User: The target is UPF0225 protein ETA_15740 from Erwinia tasmaniensis: MSENCPCGSELQYSVCCGPYLRGGAYPDTPEALMRSRYCAYAQQNLPYLIASWHPSCNAQNFAASLEESFSNTRWHGLRVISTEVLSDQDTGYVTFFARFSENKQQSFLHERSRFLREEQRWYYIDGTFPPTGRNDRCPCGSGKKYKKCCGQH

The starting minibinder is: QEEEDEFLRRYFVGRYFLIARHILRKLSEEEKREVEELIERYAKRGYSRSDILAAVVERYEEFRRRRQ

Here is the predicted structure of the unmutated complex.
């Protein structure tokens, strides 16, 4: 049986993120890149992560520390909440929620990630914390208020 | 621990946060203070998150070498 992509798209890996991680194609959108980077984290694919960081970030400078952190971390799901490409067509954002565990302790990332397109390729740059009010629906998708769900820490 | 996470969240988000936290958890209290001051200085000067993280990694490696 073919595997669903870990990125949560509900597509098979072989037609979702697989081509990007194998190196035969580049993602066409910030969302596709973000999903492929999630799969790279789940698979501990350091070379893909470094290559898809924008060159100005000089990600090789922290590659060893990133790799050390892999052994303590397992990824349990991704939800893409929203995407945006600016009118210049070269700046994009993806807001996502991702679950992970760290030495069996459950946690999450909630980020509005920024991406730049240069020479027809999208690269990850950095991100910000999306504002989430106590009474907003939790970004995890549970339907609960944030304060009663993921906002308890 | 929670105070350290709150400090880091002022300067790092997402993957940058996780890498920085991984490093700080390996440091003595004195080394943590030195790194926190480094982070504040670079942030005040307007360095990018990736540049700040690179500086943190470099200082961490210096600490490790001195322990040999």
């Amino acid at each position: 049986m073919s595997e669903n992509c870990p990125c949560g798209s509900e597509l098979q890996y072989s037609v979702c993120c697989g081509p990007y991680l194998r190196g035969g194609a580049y993602p066409d959108t910030p969302e596709a890149l973000m999903r492929s980077r999630y799969c790279a984290y789940a698979q501990q694919n350091l070379p893909y992560l470094i290559a898809s960081w924008h060159p100005s970030c000089n990600a090789q400078n922290f590659a060893a520390s990133l790799e050390e952190s892999f052994s303590n971390t397992r990824w349990h799901g991704l939800r893409v909440i929203s995407t945006e490409v600016l009118s210049d067509q070269d700046t994009g954002y993806v807001t996502f929620f991702a679950r992970f565990s760290e030495n069996k302790q459950q946690s999450f990332l909630h980020e509005r990630s920024r991406f730049l397109r240069e020479e027809q390729r999208w690269y990850y740059i950095d991100g910000t914390f999306p504002p989430t009010g106590r009474n907003d629906r939790c970004p995890c998708g549970s339907g609960k208020k944030y304060k009663k769900c993921c906002g308890q820490h | 621990q929670e105070e350290e996470d709150e400090f880091l969240r002022r300067y790092f988000v997402g993957r940058y946060f996780l890498i920085a936290r991984h490093i700080l958890r390996k440091l003595s209290e004195e080394e943590k203070r030195e790194v926190e001051e480094l982070i504040e200085r670079y942030a005040k000067r307007g360095y990018s998150r990736s540049d700040i993280l690179a500086a943190v990694v470099e200082r961490y490696e210096e600490f490790r070498r001195r322990r040999q």

Expert: All structures and binding outcomes here are computed by a model, not measured.

User: The first step mutates the binder with H22F, R49Q and S50A. H22 touches target E68 and S69, R49 contacts target D126 and G127, and S50 meets target C57. What happens?

Expert: The combination is computed to be favorable and becomes the parent, the design that further mutations build on. F22 keeps its packing without the hydrogen bond to E68, Q49 keeps the G127 backbone bond without the D126 salt bridge, and A50 still meets C57. Nonpolar packing may suffice at 22 and 50, though no mutation is isolated.

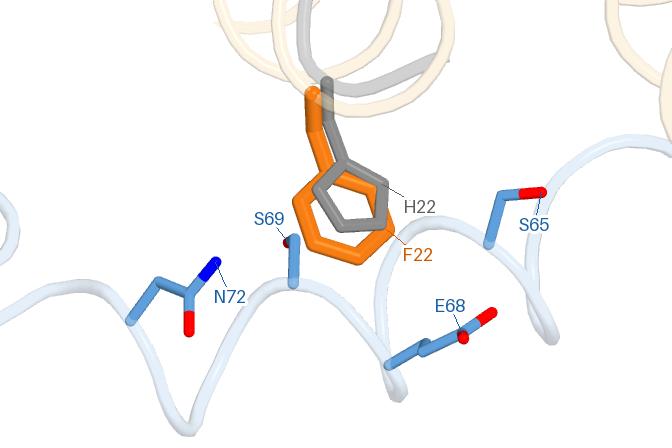
H22F near target E68 and S69, with the old side chain gray, the new orange and target residues blue. Dashes in these pictures mark polar contacts in a single prediction; only those that persist from model to model count as bonds in the text.

User: What about V13S and Y16H? V13 rests against target E111 and G127 through F129. Y16 lies among target aromatics, hydrogen-bonding to W53 and the I125 backbone.

Expert: They are predicted to destabilize the complex greatly. S13 gains backbone hydrogen bonds, but H16 loses both of tyrosine's, and binder L18 leaves target W75 and L109. Poorer seating of helix 2 may explain it.

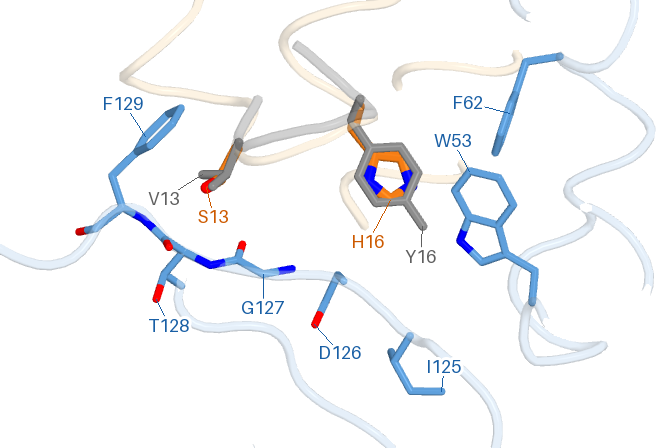
Y16H and V13S with target W53, I125 and T128.

User: And V13S and Y16H together with R15P? R15 lies against target Y41, W53 and L66.

Expert: Predicted binding is level with the parent, which stays. P15 meets target Y41, W53 and Y124, H16 hydrogen-bonds to W53, and S13 to target E111. Proline thus offsets the previous pair's penalty, perhaps by shaping the start of helix 2.

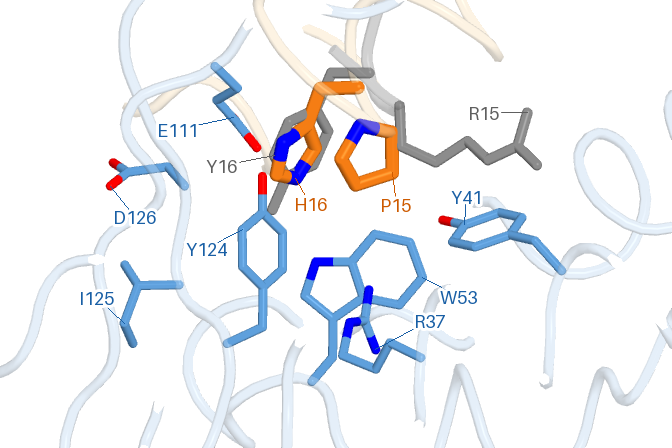
Y16H and R15P with target Y41, W53 and Y124.

User: How do Y16F, R25N and A54S fare? Y16 bonds to target W53 and I125, R25 pairs with target E102, and A54 touches target N61.

Expert: This step is computed to be unfavorable. F16 packs like tyrosine but cannot make its hydrogen bonds, and N25 loses the salt bridge. These losses probably outweigh S54's new bond to N61.

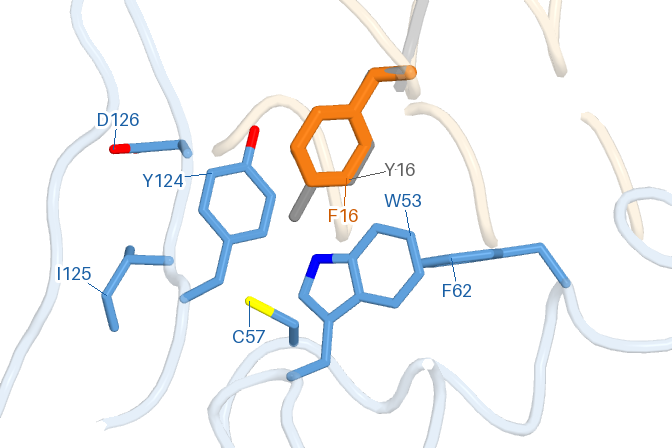
Y16F with target W53, F62 and I125.

User: Consider R15F, Y16R, K26R and R64K. R15 and Y16 both touch target W53, while K26 and R64 pair with target E68.

Expert: Together they are predicted to destabilize the complex. The binder shifts, with F15 against target W53, F62 and Y124, R16 pairing with target D126, R26 with target E102, and K64 still with E68. A salt bridge seems a poor substitute for tyrosine's fit.

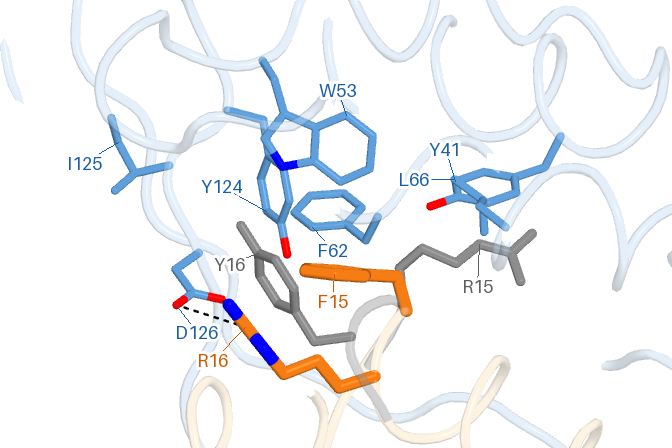
R15F and Y16R with target W53, Y124 and D126.

User: What of F12M, V13Y and R21H? F12 grazes target F129, V13 sits against target E111 and G127 through F129, and R21 pairs with target E102.

Expert: The computed effect is strongly unfavorable. M12 remains peripheral, Y13 loses E111 and G127, and H21 trades the salt bridge for a hydrogen bond. Tyrosine may be too bulky for this loop position.

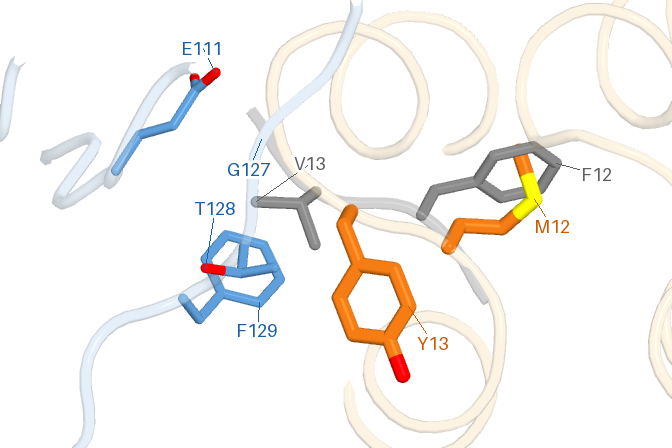
V13Y and F12M with target E111, G127 and F129.

User: Suppose V13S and R15P come with E37R and V57A. V13 touches target E111 and its neighbors, R15 target Y41, W53 and L66, and V57 target F62. E37 has no lasting contact.

Expert: This set is predicted to stabilize the complex and becomes the parent. S13 hydrogen-bonds to target E111 and the G127 and T128 backbone, and binder G14's backbone also bonds to E111. P15 rests on target W53 and Y124, A57 keeps F62, and R37 stays free. Serine and proline plausibly cooperate to seat the loop, though the other mutations may contribute.

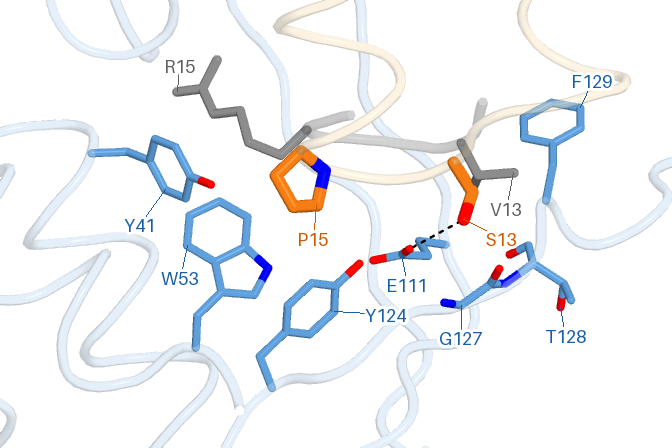
V13S and R15P with target W53, E111 and Y124.

User: How about E2A, R21K, A50L and E61S? On the target, E2 touches H153, R21 binds E102 and S107, A50 meets C57, and E61 sits near the like-charged E68.

Expert: They are computed to be unfavorable. A2 and L50 keep their contacts and S61 removes the repulsion, but K21 loses S107. Binder I19 and I23 also leave target S65, suggesting looser helix packing.

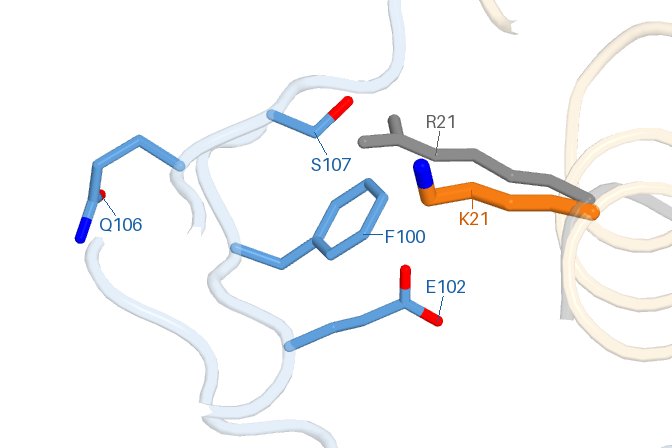
R21K with target E102 and S107.

User: And R9A with Y16H? R9 leans on target F129, and Y16 bonds to target W53 and I125.

Expert: The prediction hardly moves, so the parent stays. A9 still touches F129, and H16 keeps the aromatic contacts and the W53 bond. The I125 bond appears dispensable here.

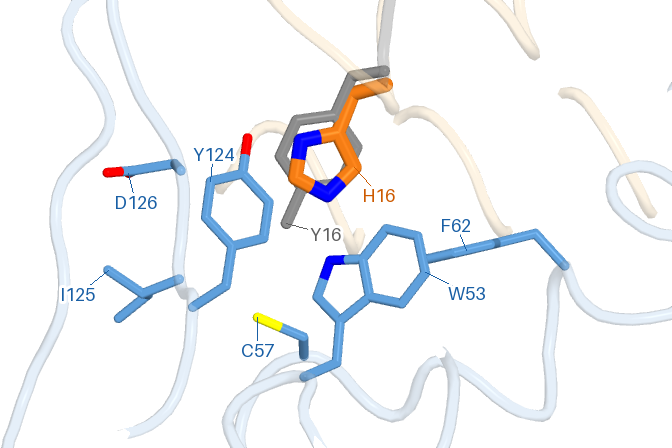
Y16H with target W53, Y124 and I125.

User: What follows from E2N, G14L, K26H and A50M? On the target, E2 touches H153, G14's backbone bonds to E111, K26 brushes E68 and N72, and A50 meets C57.

Expert: The mutations are predicted to destabilize the complex. The binder repositions, with N2 reaching target Q105, L14 target Y41, W75, F96 and L109, and M50 target F62, while H26 is free. Binder S13 loses its bonds to target E111 and T128, which may cost more than the added packing returns.

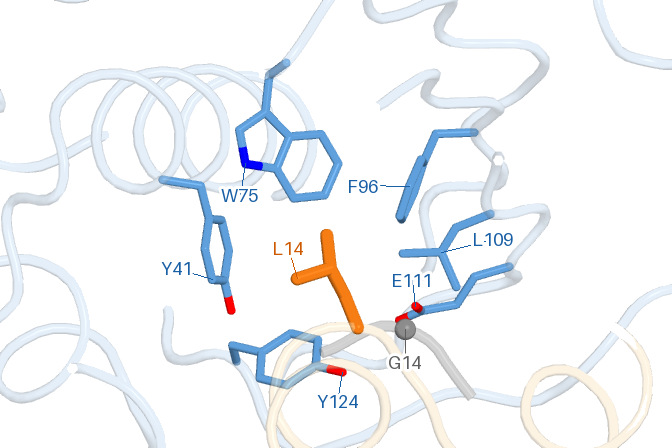
G14L with target Y41, W75 and E111.

User: Take R9A, Y16H and F17L, where the old residues touch target F129, the W53 patch and L109, respectively.

Expert: This is computed to be neutral. A9 keeps F129 and H16 the W53 bond. L17 turns to F129 while binder L18 takes over L109, possibly compensating.

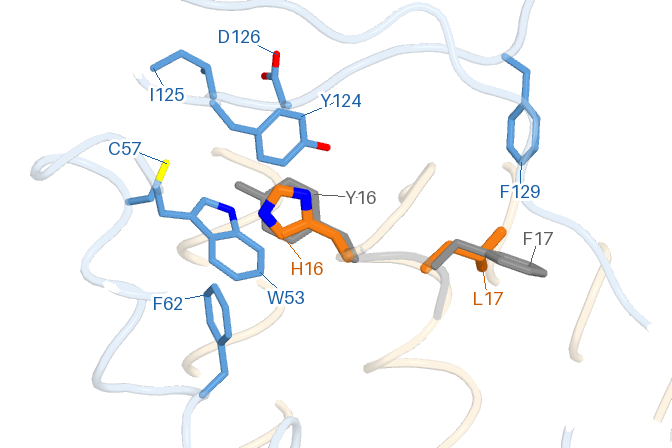
Y16H and F17L with target W53 and F129.

User: What about R9T, F17W and R21H? R9 touches target F129, F17 target L109, and R21 target E102 and S107.

Expert: Predicted stability is essentially unchanged. T9 keeps F129, and W17 spans L109 and F129. H21 hydrogen-bonds to E102, but the salt bridges from binder positions 21 and 25 disappear, perhaps cancelling the extra packing.

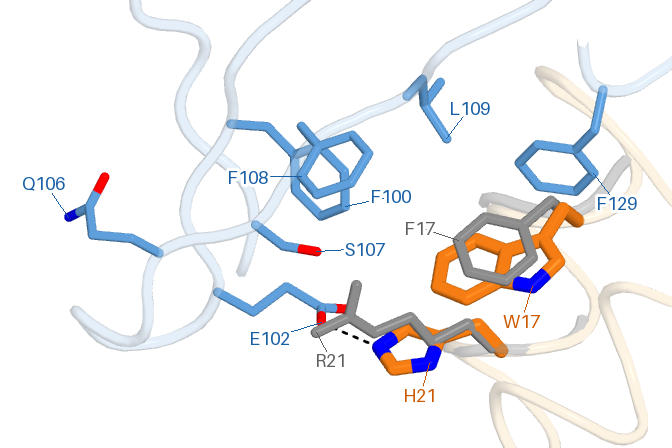
F17W and R21H with target E102, L109 and F129.

User: And A43G with R64K? A43 has no regular partner, and R64 pairs with target E68.

Expert: The pair is computed to be slightly favorable and is carried forward as the parent. K64 keeps the salt bridge and G43 stays out of contact, so the contacts do not explain the gain.

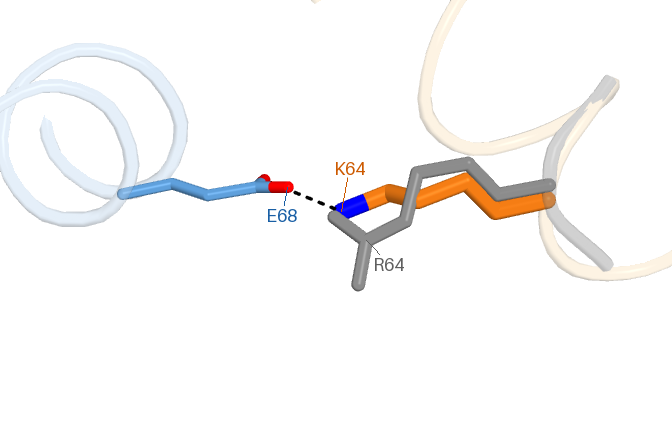
R64K with target E68.

User: How do S13R and Y60L do? S13 hydrogen-bonds to target E111, G127 and T128, and Y60 to target E68.

Expert: They are predicted to destabilize the complex severely. Of those bonds, R13 retains only the one to G127, and L60 loses touch with the target. Arginine probably fits poorly where serine tucks in, but either mutation could be responsible.

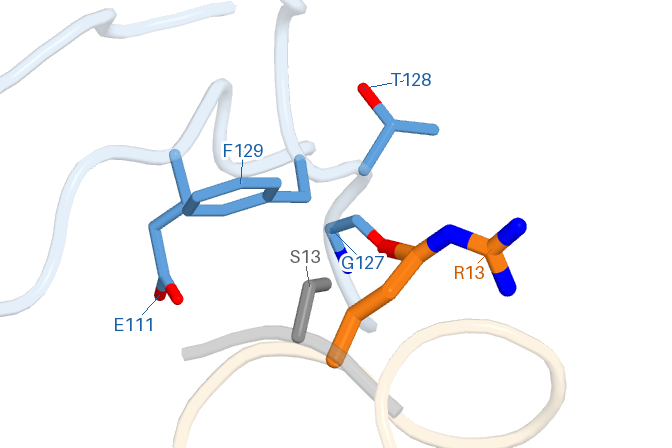
S13R with target E111, G127 and T128.

User: Consider R9A, R45E and A54G. R9 contacts target F129, R45 has no stable partner, and A54 skims target N61 and F62.

Expert: No real change is predicted, and the parent stays. Each position keeps its role, suggesting that the old side chains contribute little.

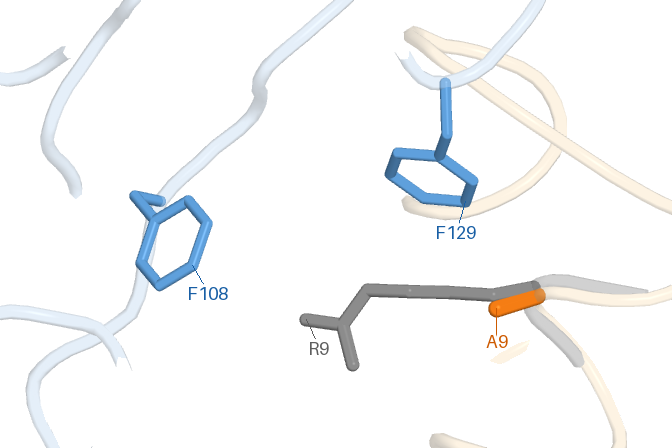
R9A with target F108 and F129.

User: What if R9A, at that same F129 contact, comes with E3K, at a position off the interface?

Expert: The computed result is again neutral. A9 holds the contact and K3 finds no partner, which likely explains why the charge reversal is tolerated.

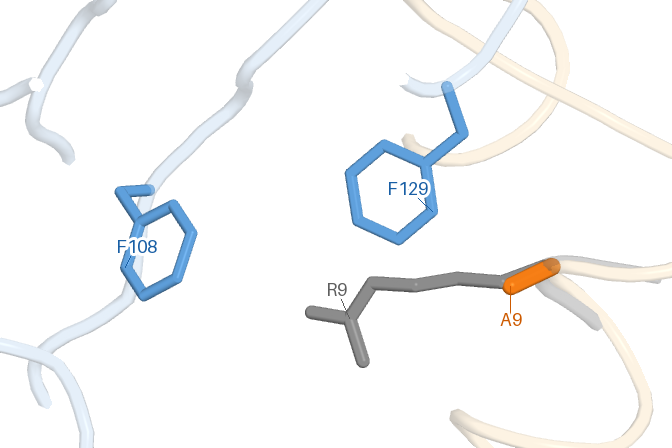
R9A beside target F108 and F129.

User: And R9A with Y16H on this parent? R9 still meets target F129, and Y16 bonds to target W53 and I125.

Expert: Modelled binding stays about level. A9 keeps F129, and H16 loses I125 but preserves the packing and the W53 bond. A ring that can hydrogen-bond seems sufficient.

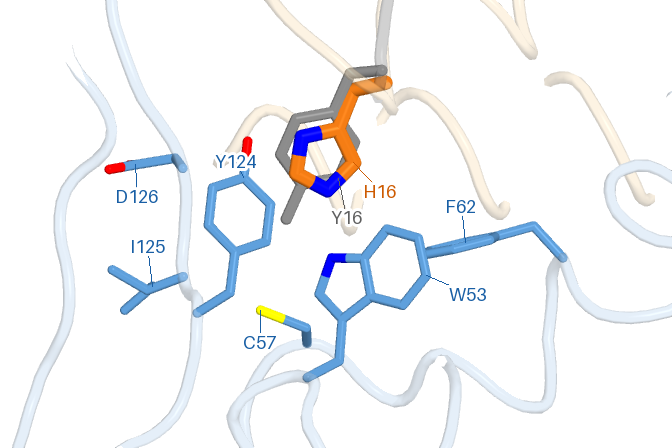
Y16H with target W53, F62 and Y124.

User: What about E4D, S13T, P15W and L24F? S13 bonds to target E111, G127 and T128, and P15 rests on target W53 and Y124. E4 and L24 make no persistent contact.

Expert: The step is computed to be neither favorable nor unfavorable. T13 keeps the E111 and G127 bonds, while D4 and F24 remain free. W15 additionally reaches target M34, Y41, W75, F96 and L109, perhaps making up for the loss of proline's rigidity.

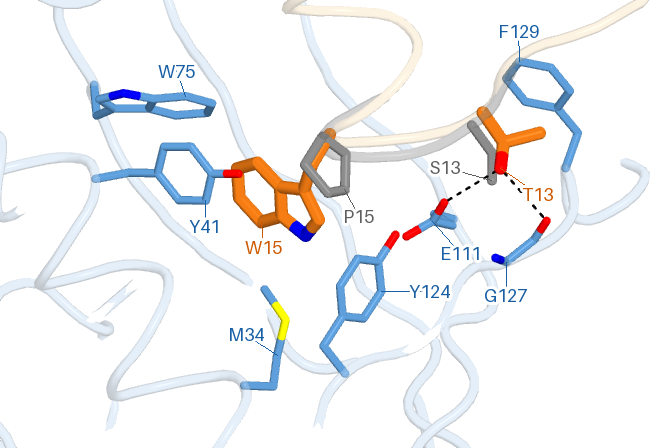
P15W and S13T with target Y41, W75 and E111.

User: Which design is best overall?

Expert: It is the parent carrying V13S, R15P, H22F, E37R, A43G, R49Q, S50A, V57A and R64K, computed to be far more favorable than the start, with a confidently predicted interface: QEEEDEFLRRYFSGPYFLIARFILRKLSEEEKREVERLIERYGKRGYSQADILAAVAERYEEFKRRRQ

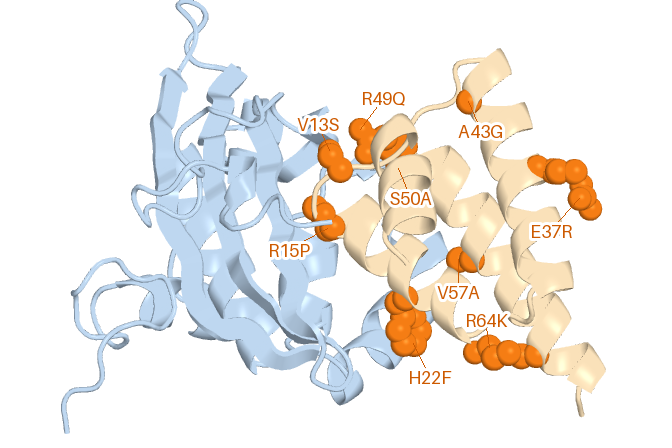
The final complex, with the target pale blue, the binder pale orange and side chains that differ from the start as orange spheres.

User: What does this target want from a binder?

Expert: The predictions favor a small hydroxyl side chain at binder position 13, bonding to target E111 and the backbone around G127, followed by glycine and proline. Tryptophan at 15 is tolerated alongside T13. Position 16 suits a ring that hydrogen-bonds to target W53, meaning tyrosine or, with P15 present, histidine.

Around this core, the best design has nonpolar residues at 17, 18, 19, 53 and 57 covering target L109, W75, F100 and F62, and F22 against target E68 and S69. Positive charges at 21, 25 and 64 meet target E102 and E68, and binder Y60 also bonds to E68. Position 9 is permissive.

The predictions disfavor designs with bulk at 13, 14 or 50, or without the bond from 16 to W53, although these lessons are inferred from mutations made in groups.